Client: The target is the FAD-binding FR-type domain of NADH-cytochrome b5 reductase 2 from Pyricularia oryzae: KGFVSLQLDDVEVVNHNTKRLRFKLPEDDMVSGLHVASALLTKFKPEGAEKPVLRPYTPISDEDQKGYLDLIVKKYEGGPMSTHIHELVPGQKLDFKGPLPKYEWS

The starting minibinder is: SELERRRGSVVDAASSLLQIVLMFSSDRQARRWARSGLRALDAGDFERTREIVRKIKSYLEEKGLFEEFGDPYIEDYFEDVIRELKEFAELLAQ

Backbone model:
């Protein structure tokens, strides 16, 4: 129901302002349950900020992939979440929330 | 430029909020307004976008539907977006 903290596993540089990021799901046999049109809500609170930043992203759909959640993220000037995501290195975490149907995370 | 950075920031915040309404609201009217808000935003009509976001906020309050978003900061997010749209629209009018 709430946000789940997922660990960044791998980063691929696609071009000068775009990265593919792979996050680990809580269970190795878990599927995202998401279609290409489904979006996830991301959350982070910048150091010193009063309130968190909330932004939606649509993950890449992968029928054969279990245990991971992939995003392609273009970095935008003035975009605090896209900037934050581009600064992440493997081992760091980001908070995610999916649509609430009972099967998206299990 | 600073103006383009501020435009990018306001557009990013407003479009994200309206998309969150489309993703998480069970209410058909709220989702309909969110789509209208996205169209207004895409057209660069920041005053209209602000009016729509305000309407969605008031409607969700009246219906008691903020809880379905599952985040205690969602109402503050509406407030911030409304303020940022107002401020940016005023900047453009100068």
């Amino acid at each position: 129901k709430g946000f789940v903290s997922l660990q960044l596993d791998d980063v691929e540089v696609v071009n000068h302002n775009t990265k593919r990021l792979r996050f680990k799901l809580p269970e190795d046999d878990m599927v995202s349950g998401l279609h290409v049109a489904s979006a996830l809500l991301t959350k982070f609170k910048p150091e010193g900020a009063e309130k968190p930043v909330l932004r939606p992203y649509t993950p890449i759909s992968d029928e054969d992939q279990k245990g991971y959640l992939d995003l392609i993220v273009k970095k935008y000037e003035g975009g605090p979440m896209s900037t934050h995501i581009h600064e992440l290195v493997p081992g760091q975490k980001l908070d995610f929330k999916g649509p609430l149907p009972k099967y998206e995370w299990s | 430029s600073e103006l383009e950075r501020r435009r990018g920031s306001v557009v990013d915040a407003a479009s994200s909020l309206l998309q969150i309404v489309l993703m998480f609201s069970s209410d058909r009217q709220a989702r309909r307004w969110a789509r209208s808000g996205l169209r207004a935003l895409d057209a660069g009509d920041f005053e209209r976008t602000r009016e729509i976001v305000r309407k969605i906020k008031s409607y969700l309050e009246e219906k008691g539907l903020f809880e379905e978003f599952g985040d205690p900061y969602i109402e503050d997010y509406f407030e911030d977006v409304i303020r940022e749209l107002k401020e940016f629209a005023e900047l453009l009018a100068q």

Consultant: All structures and binding effects here are computed, and would need experiments to confirm them.

Client: The first mutant changes the binder's serine 9 to glutamine. The serine only grazes target Gly78. What happens?

Consultant: Computed binding is about the same, so the starting design remains the current lead. Gln9 rests more fully against Gly78, apparently to little benefit.

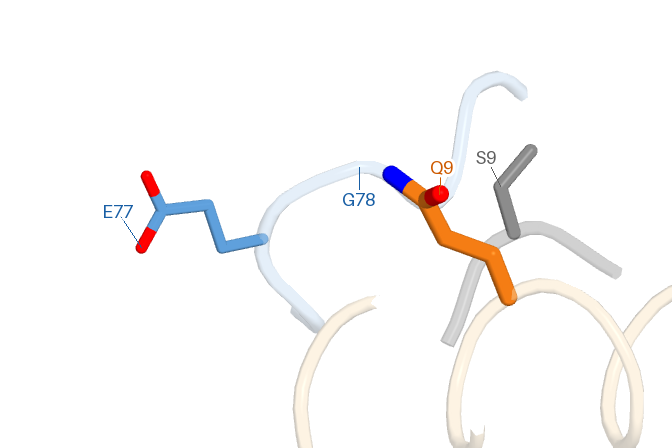
Serine 9 to glutamine, with the old side chain gray, the new one orange, and target Glu77 and Gly78 blue. Each close-up shows one of several predicted models, with close polar atoms joined by dashes; a bond that most other predictions lack is treated as absent in the text.

Client: What about serine 16 to aspartate? Ser16 sits in helix 1, against target Pro56.

Consultant: That mutant is predicted to bind far worse. It has no reliable bound structure, but a charge beside the nonpolar proline ring is plausibly costly.

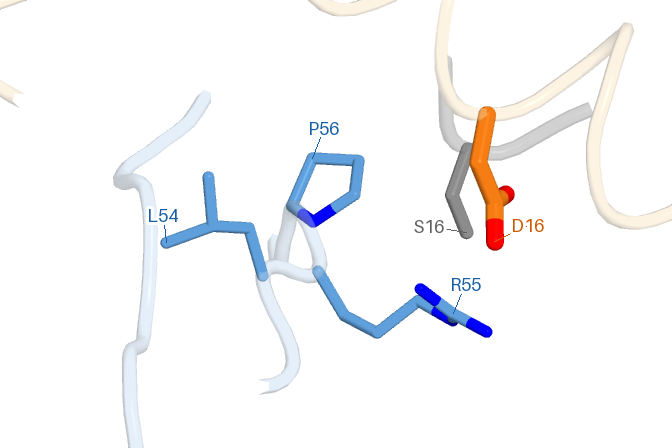
Serine 16 to aspartate, near target Leu54, Arg55 and Pro56.

Client: In helix 5, Tyr73 lies against target Lys51 and Pro52. How does tyrosine 73 to threonine fare?

Consultant: Computed binding goes down. The new contacts are uncertain, though threonine may be too short to replace the ring's packing.

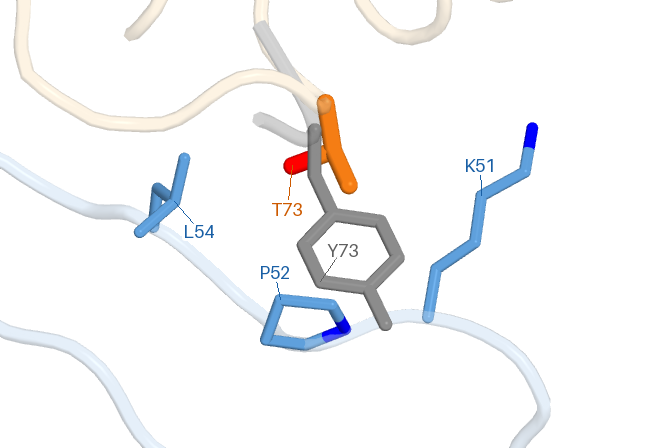
Tyrosine 73 to threonine, near target Lys51, Pro52 and Leu54.

Client: And glutamine 19 to lysine, where helix 1 meets target Pro56?

Consultant: The predicted effect is positive, and this becomes the current lead. Lys19 only brushes Pro56, and binder Asp12 loses its packing against target Arg55, so the contacts don't explain the gain.

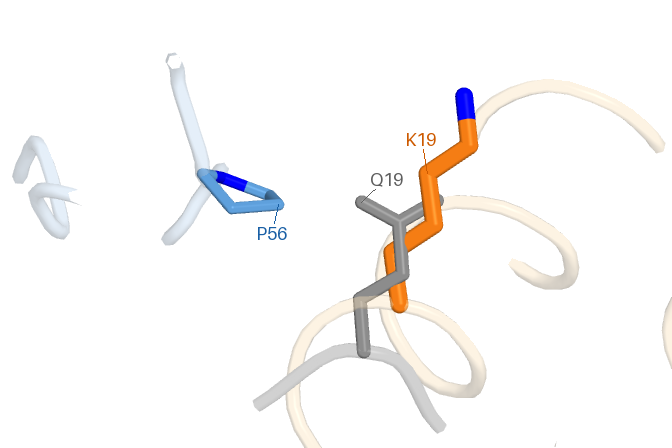
Glutamine 19 to lysine, beside target Pro56.

Client: What does tyrosine 73 to glycine do at the contact with target Lys51 and Pro52?

Consultant: Computed binding drops sharply, and the binder's placement is uncertain. Glycine leaves no side chain for packing and may also loosen helix 5.

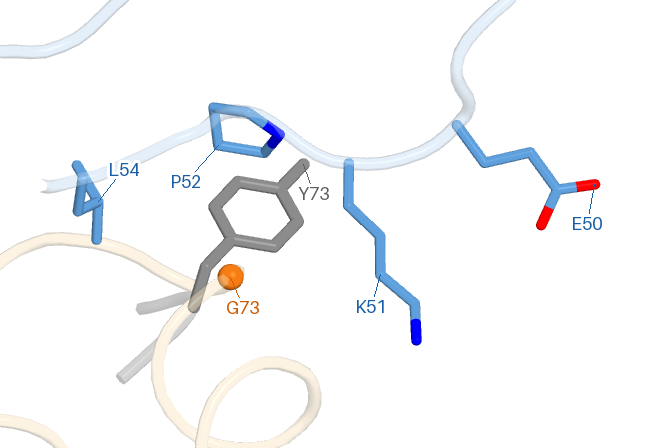
Tyrosine 73 to glycine, near target Glu50, Lys51, Pro52 and Leu54.

Client: Asp71, in a binder loop, forms a salt bridge with target Lys43 and touches Leu54. What about aspartate 71 to arginine?

Consultant: It is predicted to be very harmful. No dependable pose emerges, but reversing the charge probably turns attraction to Lys43 into repulsion.

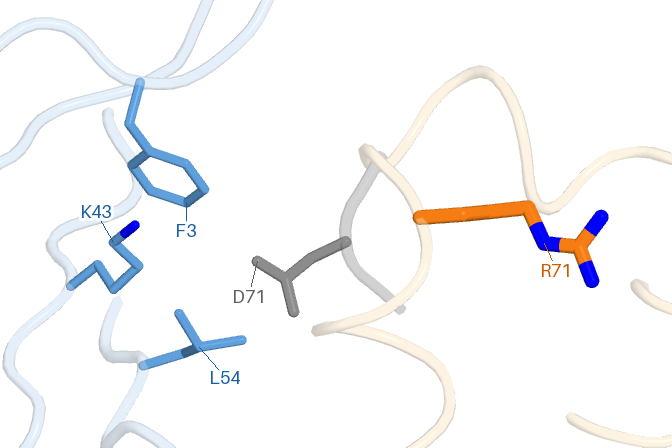
Aspartate 71 to arginine, near target Phe3, Lys43 and Leu54.

Client: Tyr77 in helix 5 rests on target Leu54 and hydrogen-bonds to its backbone. How about tyrosine 77 to lysine?

Consultant: This mutant is predicted to bind much worse, with no trustworthy placement. Lysine likely covers Leu54 poorly and brings positive charge to a stretch already carrying target Lys51 and Arg55.

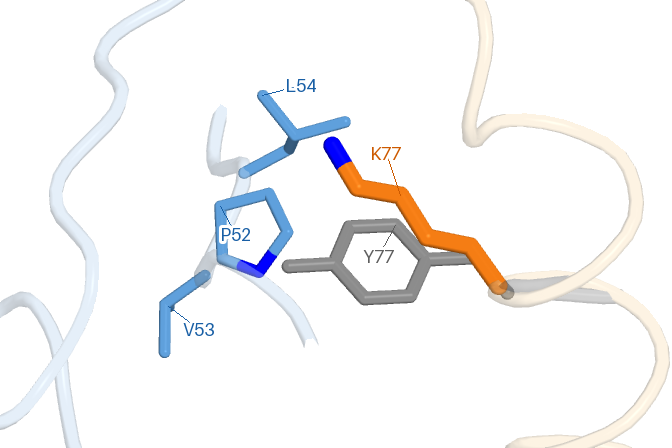
Tyrosine 77 to lysine, laid onto the current lead's pose near target Pro52, Val53 and Leu54.

Client: And tyrosine 77 to phenylalanine, at that same Leu54 contact?

Consultant: Computed binding goes up, and Phe77 joins Lys19 in the current lead. The ring still meets Leu54 without the hydrogen bond. Perhaps that bond does not repay the cost of taking the hydroxyl out of water.

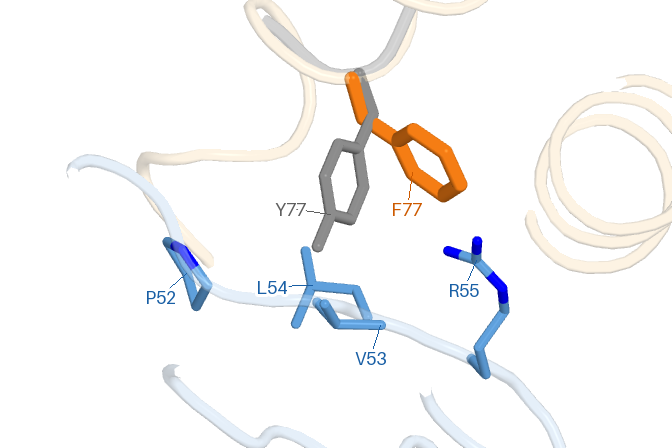
Tyrosine 77 to phenylalanine, near target Pro52, Val53, Leu54 and Arg55.

Client: Phe24 in helix 1 contacts target Ala39 and Leu41. What comes of phenylalanine 24 to tyrosine?

Consultant: The substitution is predicted to be helpful and is carried forward. Tyr24 lies against target Leu41, Lys97, Gly98 and Pro99, and hydrogen-bonds to the backbones of Lys97 and Gly98. Binder Met23 also gains target Leu40 and Leu41, while binder Lys19 settles onto Pro56. The hydroxyl probably helps anchor the helix.

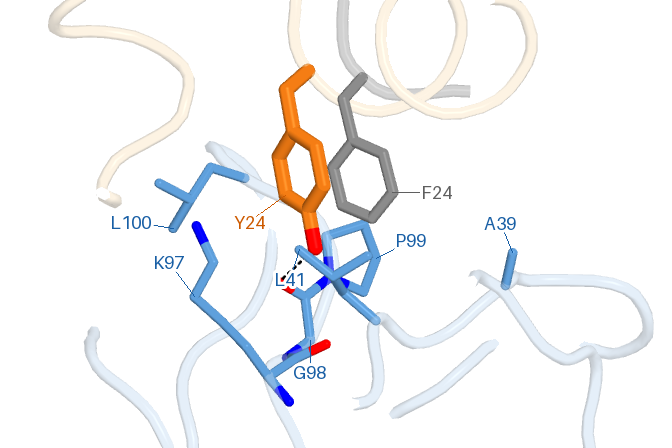
Phenylalanine 24 to tyrosine, near target Leu41, Lys97, Gly98 and Pro99.

Client: What about phenylalanine 69 to valine, in helix 4? The backbone there hydrogen-bonds to target Lys97.

Consultant: The predicted effect is negative. Val69 has no lasting target contact, and binder Gly70 takes over the bond. The ring may help hold the local backbone in shape.

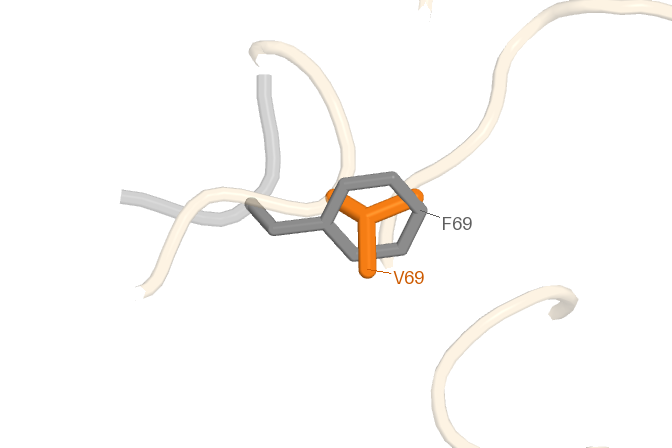
Phenylalanine 69 to valine, with no target residue close enough to draw.

Client: Ser9 now touches target Gly78 and hydrogen-bonds to its backbone. How does serine 9 to glutamine do in this setting?

Consultant: It is predicted to be harmless but no improvement, so serine stays. Gln9 keeps the packing without the hydrogen bond, suggesting that bond matters little.

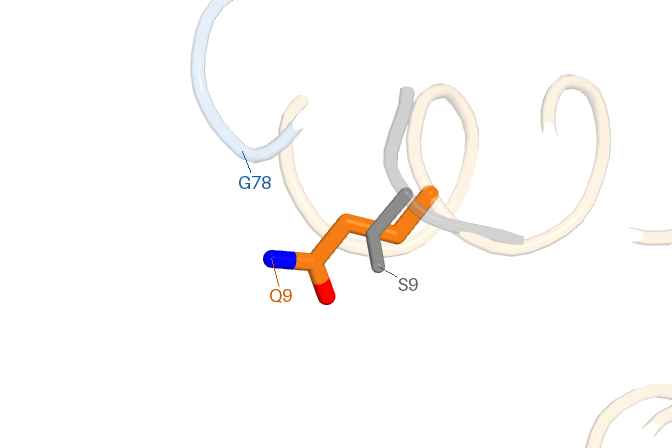
Serine 9 to glutamine, beside target Gly78.

Client: Asp12 in helix 1 lies against target Arg55 in a salt bridge. What about aspartate 12 to glutamate?

Consultant: Computed binding falls steeply. Glu12 keeps the bridge, reaches target Tyr76, Gly79, Met81 and Ser82, and hydrogen-bonds to the latter two. But the binder shifts: its Ser9, Lys19 and Met23 lose their packing against Gly78, Pro56 and Leu41, respectively. The longer side chain seems to gain local contacts at the expense of the overall fit.

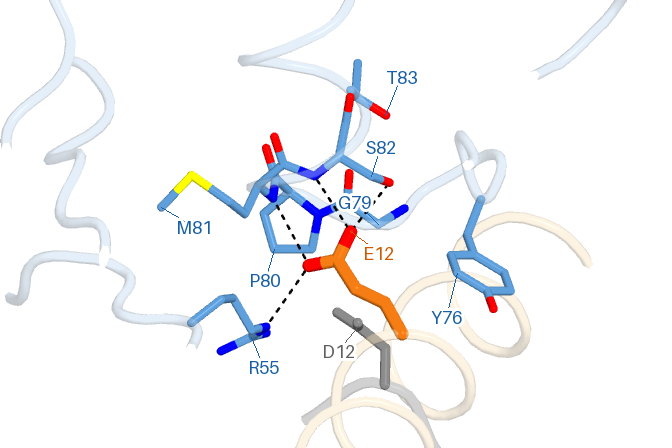
Aspartate 12 to glutamate, near target Arg55, Tyr76, Gly79, Met81 and Ser82.

Client: And tyrosine 73 to aspartate, replacing the ring against target Lys51 and Pro52?

Consultant: Computed binding holds about level, and the current lead keeps tyrosine. Asp73 touches Pro52 and forms a salt bridge with target Lys43. That may compensate for the lost ring in a way threonine and glycine cannot.

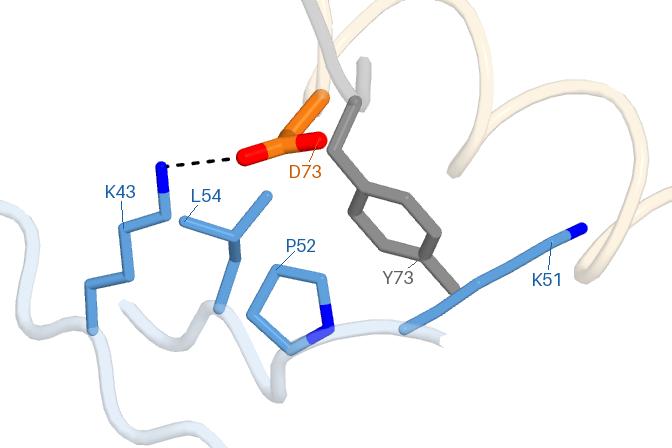
Tyrosine 73 to aspartate, near target Lys43, Lys51 and Pro52.

Client: Met23 in helix 1 nestles among target Ala39, Leu40, Leu41 and Pro56. What does methionine 23 to tyrosine do?

Consultant: The predicted effect is strongly negative. Tyr23 contacts only target Ala37 and Ala39, while binder Lys19 and Tyr24 lose their packing against Pro56 and Lys97, respectively. A rigid ring probably cannot fit where flexible methionine does.

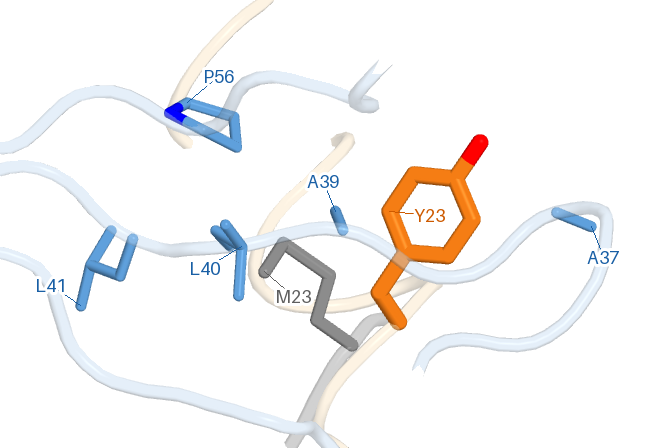
Methionine 23 to tyrosine, near target Ala37, Ala39, Leu40, Leu41 and Pro56.

Client: How about serine 9 to threonine, at the hydrogen bond to target Gly78?

Consultant: Predicted binding is essentially unchanged, so serine remains. Thr9 preserves both the bond and the packing, and its extra methyl seems to add little.

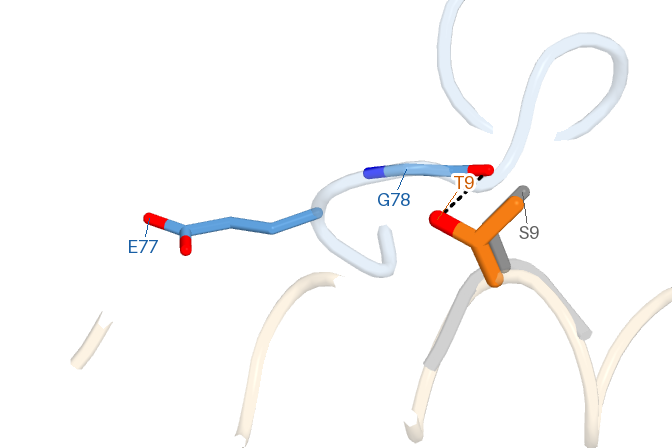
Serine 9 to threonine, near target Glu77 and Gly78.

Client: And aspartate 12 to tyrosine, at the salt bridge with target Arg55?

Consultant: That mutant is predicted to bind far worse. Its contacts are unresolved, but tyrosine removes the charge and likely crowds a site where even glutamate fits poorly.

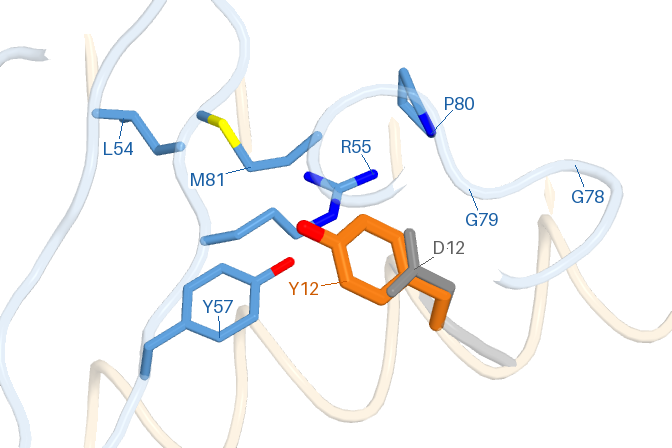
Aspartate 12 to tyrosine, laid onto the current lead's pose near target Arg55, Tyr57 and Gly79.

Client: Ile20 in helix 1 touches target Leu41 and Pro56. What about isoleucine 20 to methionine?

Consultant: Computed binding goes down a long way. Met20 keeps both contacts and adds target Leu54, but binder Met23 loses Leu41, and binder Tyr24 loses its bond to Lys97 and its packing against Gly98. Compact, branched isoleucine may let those neighbors seat properly.

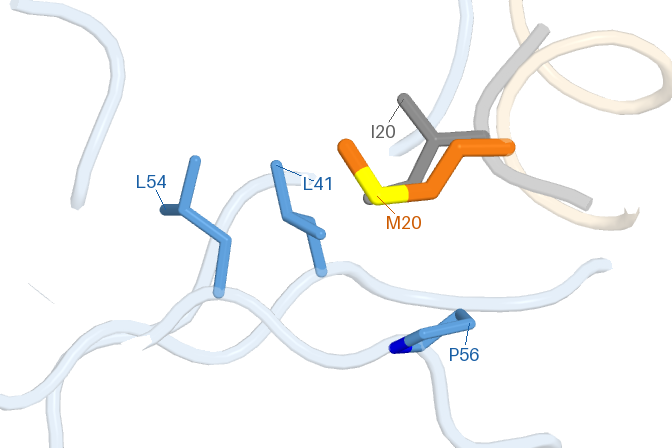
Isoleucine 20 to methionine, near target Leu41, Leu54 and Pro56.

Client: Which design comes out best overall?

Consultant: The one combining glutamine 19 to lysine, phenylalanine 24 to tyrosine and tyrosine 77 to phenylalanine. It has a confidently modelled interface and is predicted to bind far better than the start: SELERRRGSVVDAASSLLKIVLMYSSDRQARRWARSGLRALDAGDFERTREIVRKIKSYLEEKGLFEEFGDPYIEDFFEDVIRELKEFAELLAQ

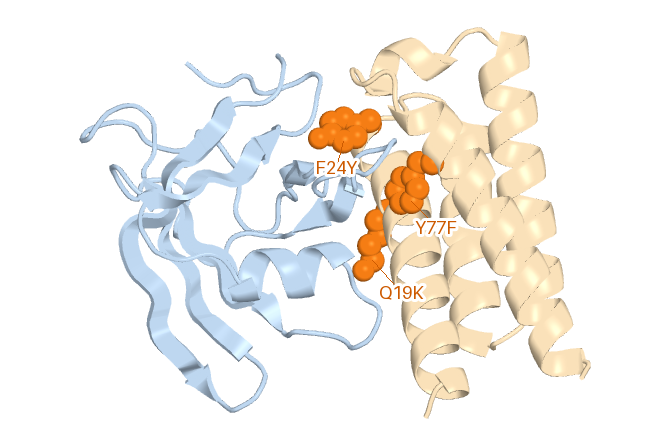
The final complex, with the target pale blue, the binder pale orange and the substituted side chains as orange spheres.

Client: So what does this target want from a binder?

Consultant: The predictions favor a close fit over target Leu41 and Pro56, supplied by small Ser16, branched Ile20 and flexible Met23, with lysine preferred to glutamine at 19. They favor tyrosine at 24, where a hydroxyl can reach the target backbone at Lys97 and Gly98, but phenylalanine at 77, against target Leu54.

They also favor aspartates at binder positions 12 and 71, facing target Arg55 and Lys43. Position 73 accepts tyrosine or a salt-bridging aspartate, 69 prefers phenylalanine to valine, and 9 tolerates serine, threonine or glutamine.

The predictions argue against positive charge at 71 or 77, aspartate at 16, small neutral residues at 73, and longer or bulkier side chains at 12, 20 and 23, even when they add contacts.